# Antibody substitutions against a dinitrogenase iron-molybdenum cofactor biosynthesis domain

The target was a bacterial protein containing a dinitrogenase iron-molybdenum cofactor biosynthesis domain, and the binder was an antibody Fv.

Target sequence: MRIAFTSTGKSWDSIIDSRFGRTEYIVIFDEETKTLELVDNSAVKNEAHGAGTATAQKMYEVKPDVLITGNGPGETAATALKNLNMKIYVDAHNLTLEQAYESYRNGALKEI

Starting Fv: VH: DVQLQESGPSLVKPSQTLSLTCSVTGDSVTRNSWSWIRKFPGNRLEYMGYVMSAGIIYYNPSLKSRISITRDTSKNQYYLDLNSVTTEDTATYYCANKGLDYWGQGTLVTVSA VL: DIVLTQSPATLSVTPGNSVSLSCRASQSVSLYLHWYQQKSHESPRLLIKYVSQSLSGIPSRFSGSGSGTDFTLSINSVETEDFGMYFCQQSFDEPHTFGGGTKLEIK

Backbone model:
Amino acid sequence: MRIAFTSTGKSWDSIIDSRFGRTEYIVIFDEETKTLELVDNSAVKNEAHGAGTATAQKMYEVKPDVLITGNGPGETAATALKNLNMKIYVDAHNLTLEQAYESYRNGALKEI
Amino acid sequence: DVQLQESGPSLVKPSQTLSLTCSVTGDSVTRNSWSWIRKFPGNRLEYMGYVMSAGIIYYNPSLKSRISITRDTSKNQYYLDLNSVTTEDTATYYCANKGLDYWGQGTLVTVSA
Amino acid sequence: DIVLTQSPATLSVTPGNSVSLSCRASQSVSLYLHWYQQKSHESPRLLIKYVSQSLSGIPSRFSGSGSGTDFTLSINSVETEDFGMYFCQQSFDEPHTFGGGTKLEIK
């Protein structure tokens, strides 16, 4: 499975970015290859509107199986994501990517 | 309280494998993530690699072909193997958790003919 | 690899005075910058994580600041127990890297 995290950094020690739409990075963990891939999403910092839709477009380009984030996508972004076969887990606030991954594996994160 | 203790030889000959053990008390070796760090003469620190609780392993690319990190859950230990050492591998070796909040006391390993 | 450059290499101070230690990164590490103290014959000790977050039990005279590429560890009213080595470390990207250290010594 390919697991995406909204992140403020590039490594397992990075903190989950609680914001879906304005996340600086999307980090993809490939459970098969055991590797991390970085998707730079920092350009959304300059968007006055539509950051959530732009980030949703990144999800369509990357096509992860799972997304782990804090607040989760807003109503408009969530609607845009409906056609992507991706499970979304929320409330990973203040966790490292590693802690979020472990919470996901243990069934401790809320699925929306 | 978590405690970490390095053990192994203090002297290794060039071309041999440096093998170190970290004994973990106060936590399970599979419930946390663990790393190896070394400090060269002259105070240069190097993050060598880690093993995560889920078994995911990272090796510093500078060491990739020479380094191995493994765990033994029955002994509650994790290990460093560094192959084909040279005198440039002389350093103090530390075990620590991945986040570097808990460190062992360190063990000096000298690589000399 | 991200290079962390610490300055000065050695800092001599009379106890009671305040000092600042600099760490500069070769590229942005965001807020993923941490500070360690290492006294003679001891293991490194984490003082400050994520630029400015003190660990429990760390004296309040230690504080961190900065962002991106420029970071500072401040020690207000240095005590004799503070002498030793100080290292910055980044966890933004792999491999995680350390600065070359600043030696804090008695003037």

The site comprised a loop (T8 to I15), strand residues Y25, F29, K34 and L36, and helix residues E98, Y101, E102 and R105. Below, H: and L: mark the antibody's heavy and light chains, each numbered sequentially, and unprefixed residues belong to the target.

All structures and binding effects here were computed, not observed. Each trial modified the best design so far, the incumbent, and was compared with it.

## Trial 1: H:S53R + H:A54Y

This CDR-H2 pair was predicted to bind more tightly and became the incumbent. H:R53 replaced serine's hydrogen bond to E102 with packing and a salt bridge. Where alanine had only grazed the helix, H:Y54 lay against Y101, E102 and R105, hydrogen-bonded to E102 and made a backbone hydrogen bond to K34. Charge pairing and broader coverage may both have helped.

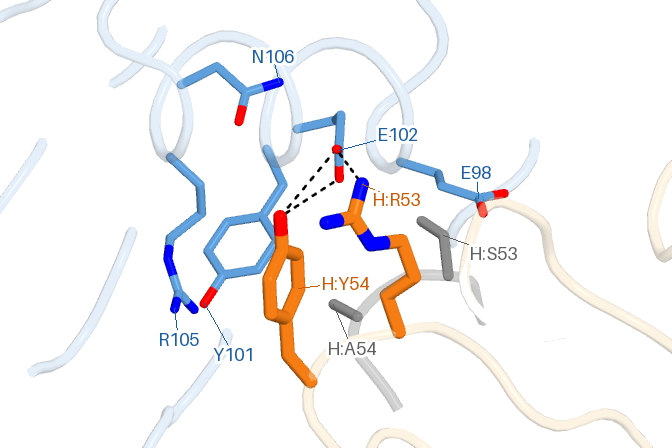
H:S53R and H:A54Y near E102, Y101 and R105, with old side chains gray, new ones orange and target residues blue. Throughout, dashed lines are the polar contacts of just the one model drawn; the discussion ignores those that don't recur across predictions.

## Trial 2: H:I56A + L:S91H

The combination scored far below the incumbent. Isoleucine had packed against W12 and F29, while alanine reached only F29. L:H91 gained a hydrogen bond to D13, but L:H96 lost its own, as did H:Y54 with E102. Thinner hydrophobic packing was one possible cause.

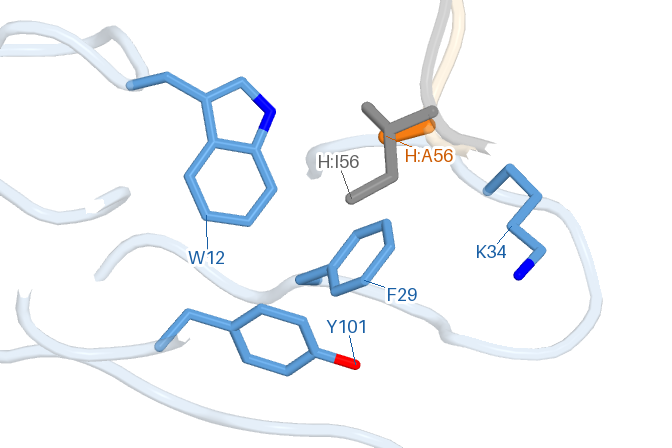
H:I56A beside W12, F29 and Y101.

## Trial 3: H:Y54S + H:I56M

Predicted binding was much weaker. H:S54 held no steady contact, giving up everything tyrosine had supplied. H:M56 retained W12 and F29 and added Y101, which made the uncovered helix the more obvious suspect, though methionine was never tested alone.

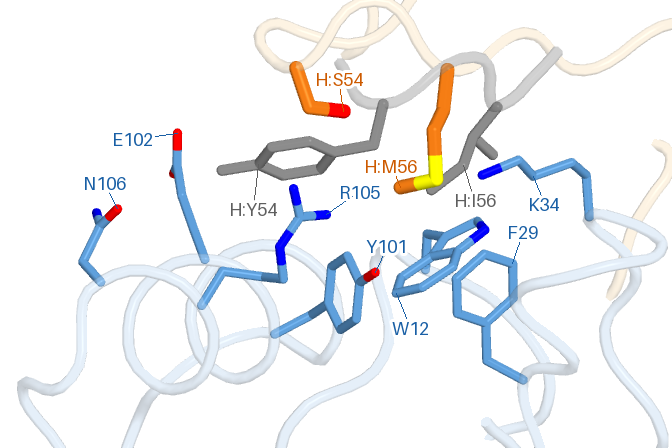
H:Y54S and H:I56M near W12, F29, Y101 and E102.

## Trial 4: H:K98Q

This CDR-H3 substitution was computed to be unfavorable. Lysine had formed salt bridges with D13 and E98, whereas glutamine only hydrogen-bonded to E98. L:H96 also lost its bond to D13. A neutral amide probably served these neighboring carboxylates less well than a positive charge.

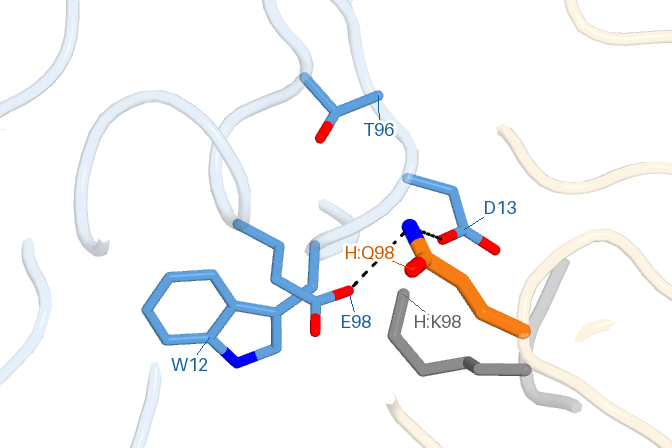
H:K98Q near D13 and E98.

## Trial 5: H:Y50V + L:E94I

The pair scored far below the incumbent. H:Y50 had rested against W12 and L:E94 against S11. The variant could not be placed reliably on the target, so no new contacts were available to explain the drop.

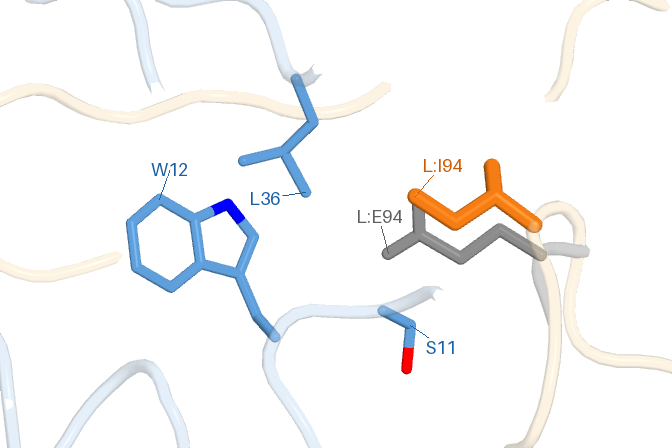
L:E94I near S11, W12 and L36.

## Trial 6: H:K98R + L:F92T

Together, these were predicted to bind much more weakly. Arginine preserved the salt bridges to D13 and E98 and added packing on W12. In CDR-L3, however, phenylalanine had covered G9, K10 and Y25 and shared a backbone hydrogen bond with K10, while threonine merely brushed K10 and S11. Losing the ring seemed the likelier cause, although neither substitution was isolated.

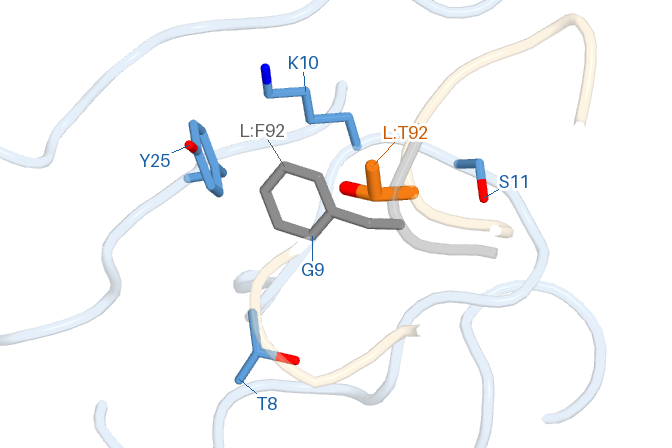
L:F92T beside G9, K10 and Y25.

## Trial 7: H:Y54P + L:Y32P

The prolines were computed to be unfavorable. H:P54 kept contact with K34, Y101 and R105 but lost E102. In CDR-L1, L:Y32 had spread over T8, G9, S14 and I15, hydrogen-bonding to T8 and the I15 backbone, while proline scarcely reached D13. New bonds to D13 from L:Y50 and L:S91 apparently did not compensate.

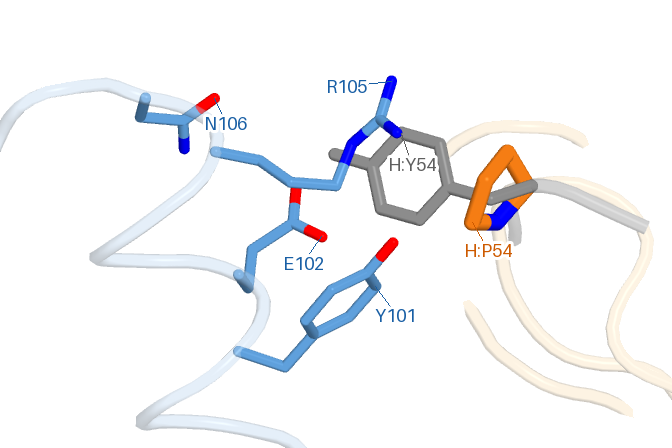
H:Y54P near Y101, E102 and R105.

## Trial 8: H:S33R

Arginine in CDR-H1 scored far below the incumbent. It exchanged serine's hydrogen bond to E98 for salt bridges with D13 and E98, but H:K98 lost its bridge to D13 and H:R53 its packing on E102. The bulky cation probably competed for an acidic patch that lysine already served.

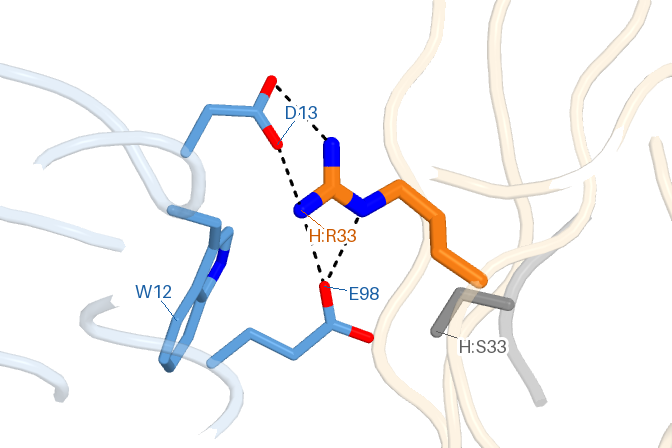
H:S33R near W12, D13 and E98.

## Trial 9: H:Y54V

With valine, the design was predicted to bind more weakly. Packing on Y101 and E102 survived, but the R105 contact and the hydrogen bonds to E102 and K34 disappeared. This single substitution suggested that tyrosine's reach and hydroxyl offered more than a short hydrophobic group could.

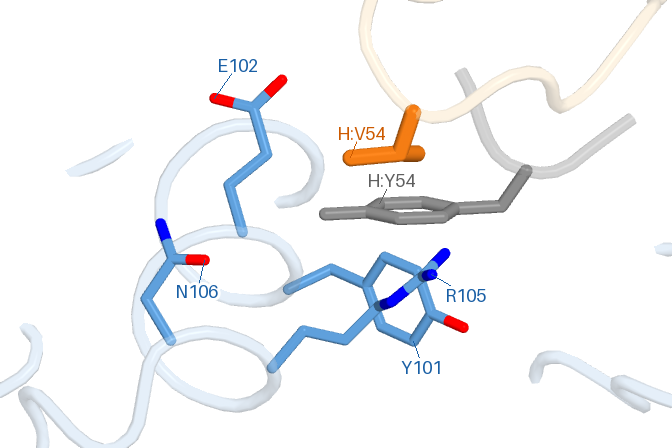
H:Y54V beside Y101, E102 and R105.

## Trial 10: H:I56W

Tryptophan was computed to be strongly unfavorable. It packed against F29 and K34 instead of W12 and F29, and nearby H:Y54 lost its hydrogen bonds to K34 and E102. The indole was probably too large to fit without disturbing the rest of CDR-H2.

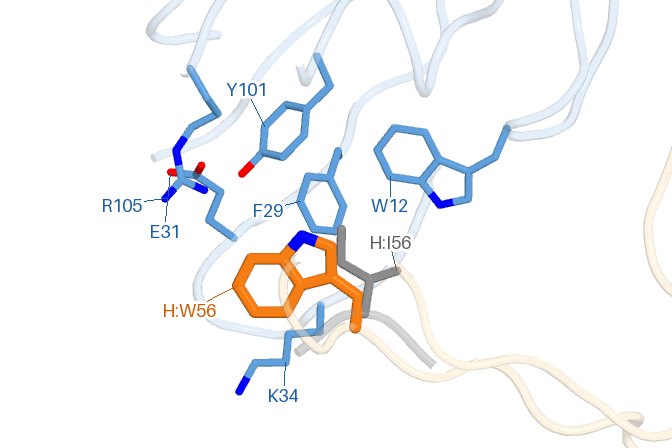
H:I56W among W12, F29 and K34.

## Trial 11: L:P95H

This variant scored above the incumbent and replaced it. Neither proline nor histidine touched the target consistently, but neighboring L:E94 gained packing on L36 and a hydrogen bond to the W12 backbone. Removing proline's constraint may have let CDR-L3 settle differently. The gain came despite H:Y50 losing contact with W12 and L:D93 with K10.

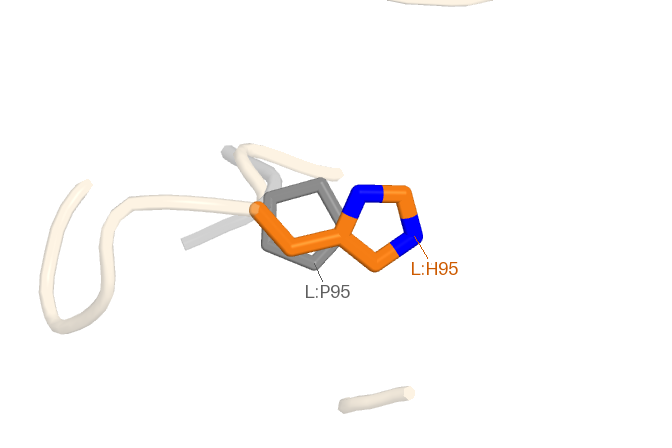
L:P95H, with no target residue close enough to be drawn.

## Trial 12: H:R53Y + L:S30T

The pair was predicted to bind more weakly. H:Y53 packed on E98 and E102 and hydrogen-bonded to the E98 backbone, but the E102 salt bridge was gone, and H:Y54 lost its hold on E102 too. L:T30 added a bond to the backbone of T8, which serine had hardly touched. The losses at E102 plausibly outweighed these additions.

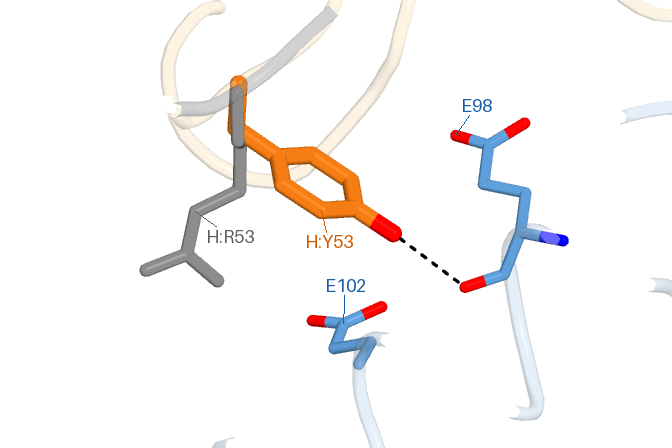
H:R53Y beside E98 and E102.

## Trial 13: L:S30G + L:S91N

These substitutions were computed to be favorable and were carried forward. Glycine gave up serine's faint contact with T8, and L:N91 kept the same backbone hydrogen bond to S11. The contacts did not explain the gain, and neither substitution could be credited alone.

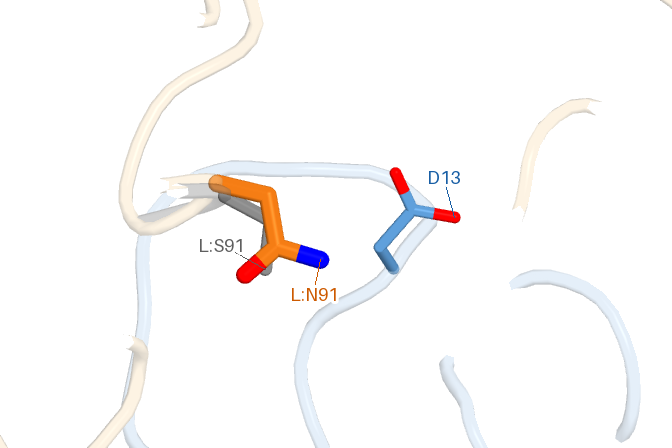
L:S91N near D13.

## Trial 14: L:E94Y

Tyrosine scored below the incumbent. It still packed on L36 but lost glutamate's contact with S11 and hydrogen bond to the W12 backbone. A carboxylate can accept a bond from a backbone NH, and the ring presumably could not reproduce that fit. New contacts from L:N91 and L:F92 did not offset the change.

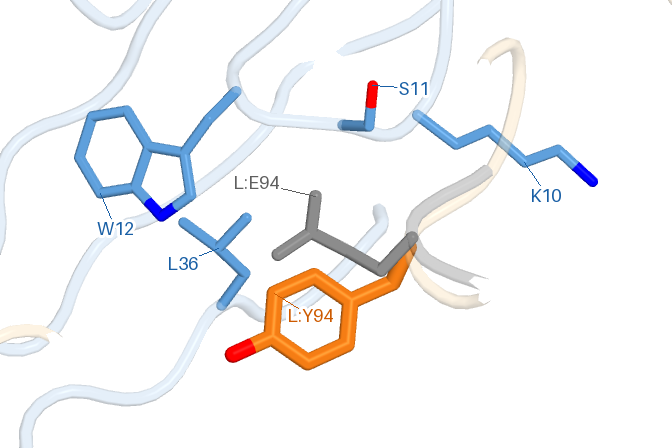
L:E94Y near S11, W12 and L36.

## Trial 15: H:M52Y + L:Y50R

This variant was predicted to bind far more weakly. Methionine had spanned W12 and E98, whereas tyrosine kept E98 but left W12 for E102, forming a hydrogen bond there. L:R50 packed on I15, previously only grazed, and L:E94 ended up near the like-charged D13. Lost tryptophan packing and charge repulsion could both have contributed.

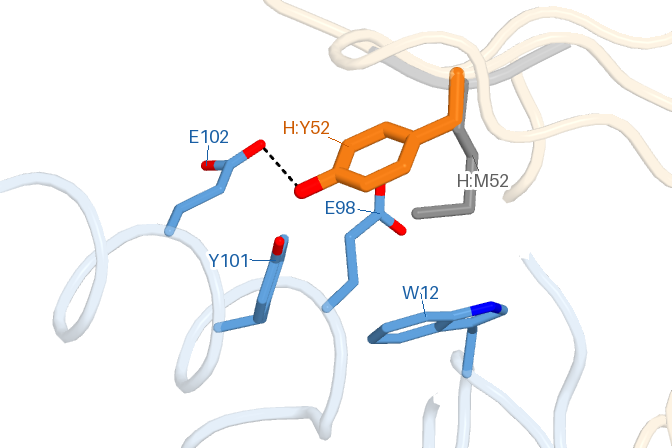
H:M52Y among W12, E98 and E102.

## Trial 16: H:Y54S

On its own, serine was computed to be unfavorable. Tyrosine's helix packing and hydrogen bonds shrank to a glancing contact with E102, and H:R53 lost its salt bridge. Tyrosine therefore seemed to support its neighbor as well as cover the helix.

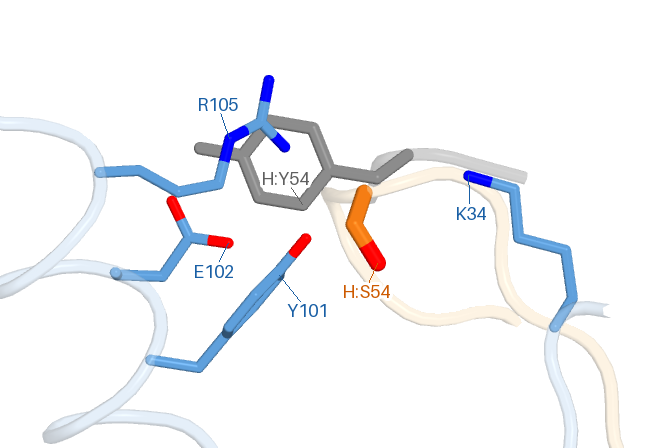
H:Y54S near K34, Y101, E102 and R105.

## Trial 17: L:Y32V + L:N91L

The pair scored about level with the incumbent and was not kept. Of tyrosine's loop contacts, valine retained only S14. Leucine kept the backbone bond to S11 and added packing on D13, while L:Y50 engaged I15 and the D13 backbone, and L:F92 gained a backbone bond to S11. These additions may have balanced the losses.

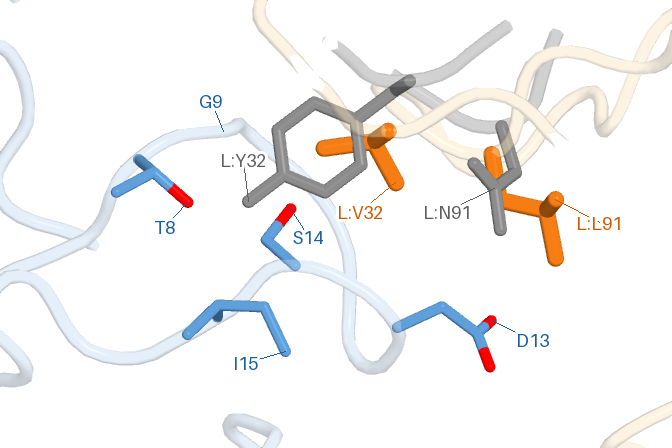
L:Y32V and L:N91L near T8, D13, S14 and I15.

## Trial 18: H:G55R

Predicted binding was essentially unchanged, and the incumbent stayed. Like glycine, arginine made only marginal contact with K34, so the extra side chain apparently found little to engage.

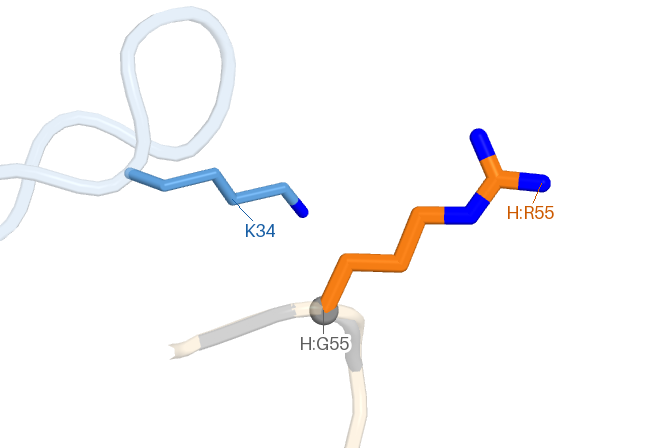
H:G55R near K34.

## The resulting design and what the target wants

The best design came from trial 13 and carried H:S53R + H:A54Y + L:S30G + L:S91N + L:P95H. It scored far above the start, with a confidently predicted interface.

Final Fv: VH: DVQLQESGPSLVKPSQTLSLTCSVTGDSVTRNSWSWIRKFPGNRLEYMGYVMRYGIIYYNPSLKSRISITRDTSKNQYYLDLNSVTTEDTATYYCANKGLDYWGQGTLVTVSA VL: DIVLTQSPATLSVTPGNSVSLSCRASQSVGLYLHWYQQKSHESPRLLIKYVSQSLSGIPSRFSGSGSGTDFTLSINSVETEDFGMYFCQQNFDEHHTFGGGTKLEIK

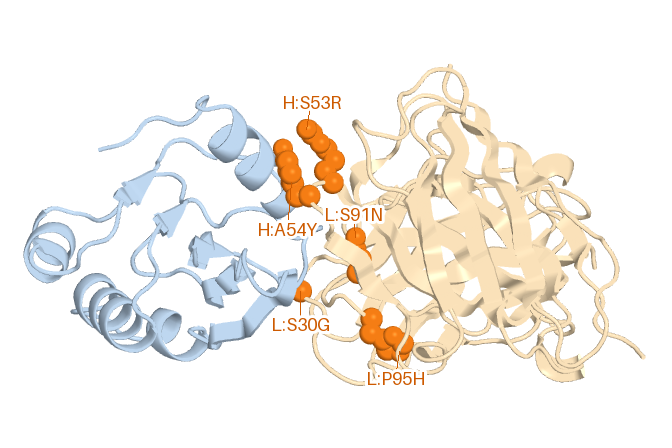
The final complex, with the target pale blue, the binder pale orange and side chains that differ from the start as orange spheres.

At the helix, the predictions favored tyrosine at H:54, covering Y101, E102 and R105, over valine or serine. They also favored designs with arginine at H:53 to pair with E102. The D13 and E98 patch was best served by lysine at H:98 with a small serine at H:33. Around W12 and F29, medium-sized hydrophobic residues were preferred, namely H:I56 and H:M52, though the evidence for methionine came from a paired change.

Along the target loop, the predictions favored glutamate at L:94 to meet the W12 backbone, with histidine rather than proline at L:95. Paired trials supported an aromatic L:92 over G9, K10 and Y25, and glycine at L:30 together with asparagine at L:91. L:H96 supplied a hydrogen bond to D13, while the extensive contacts of L:Y32 were replaceable in one combination.

The predictions argued against neutralizing H:98, crowding the acidic patch with arginine at H:33, or forcing tryptophan into H:56. New contacts tended to be a poor trade when they cost a neighbor its salt bridge or hydrogen bonds.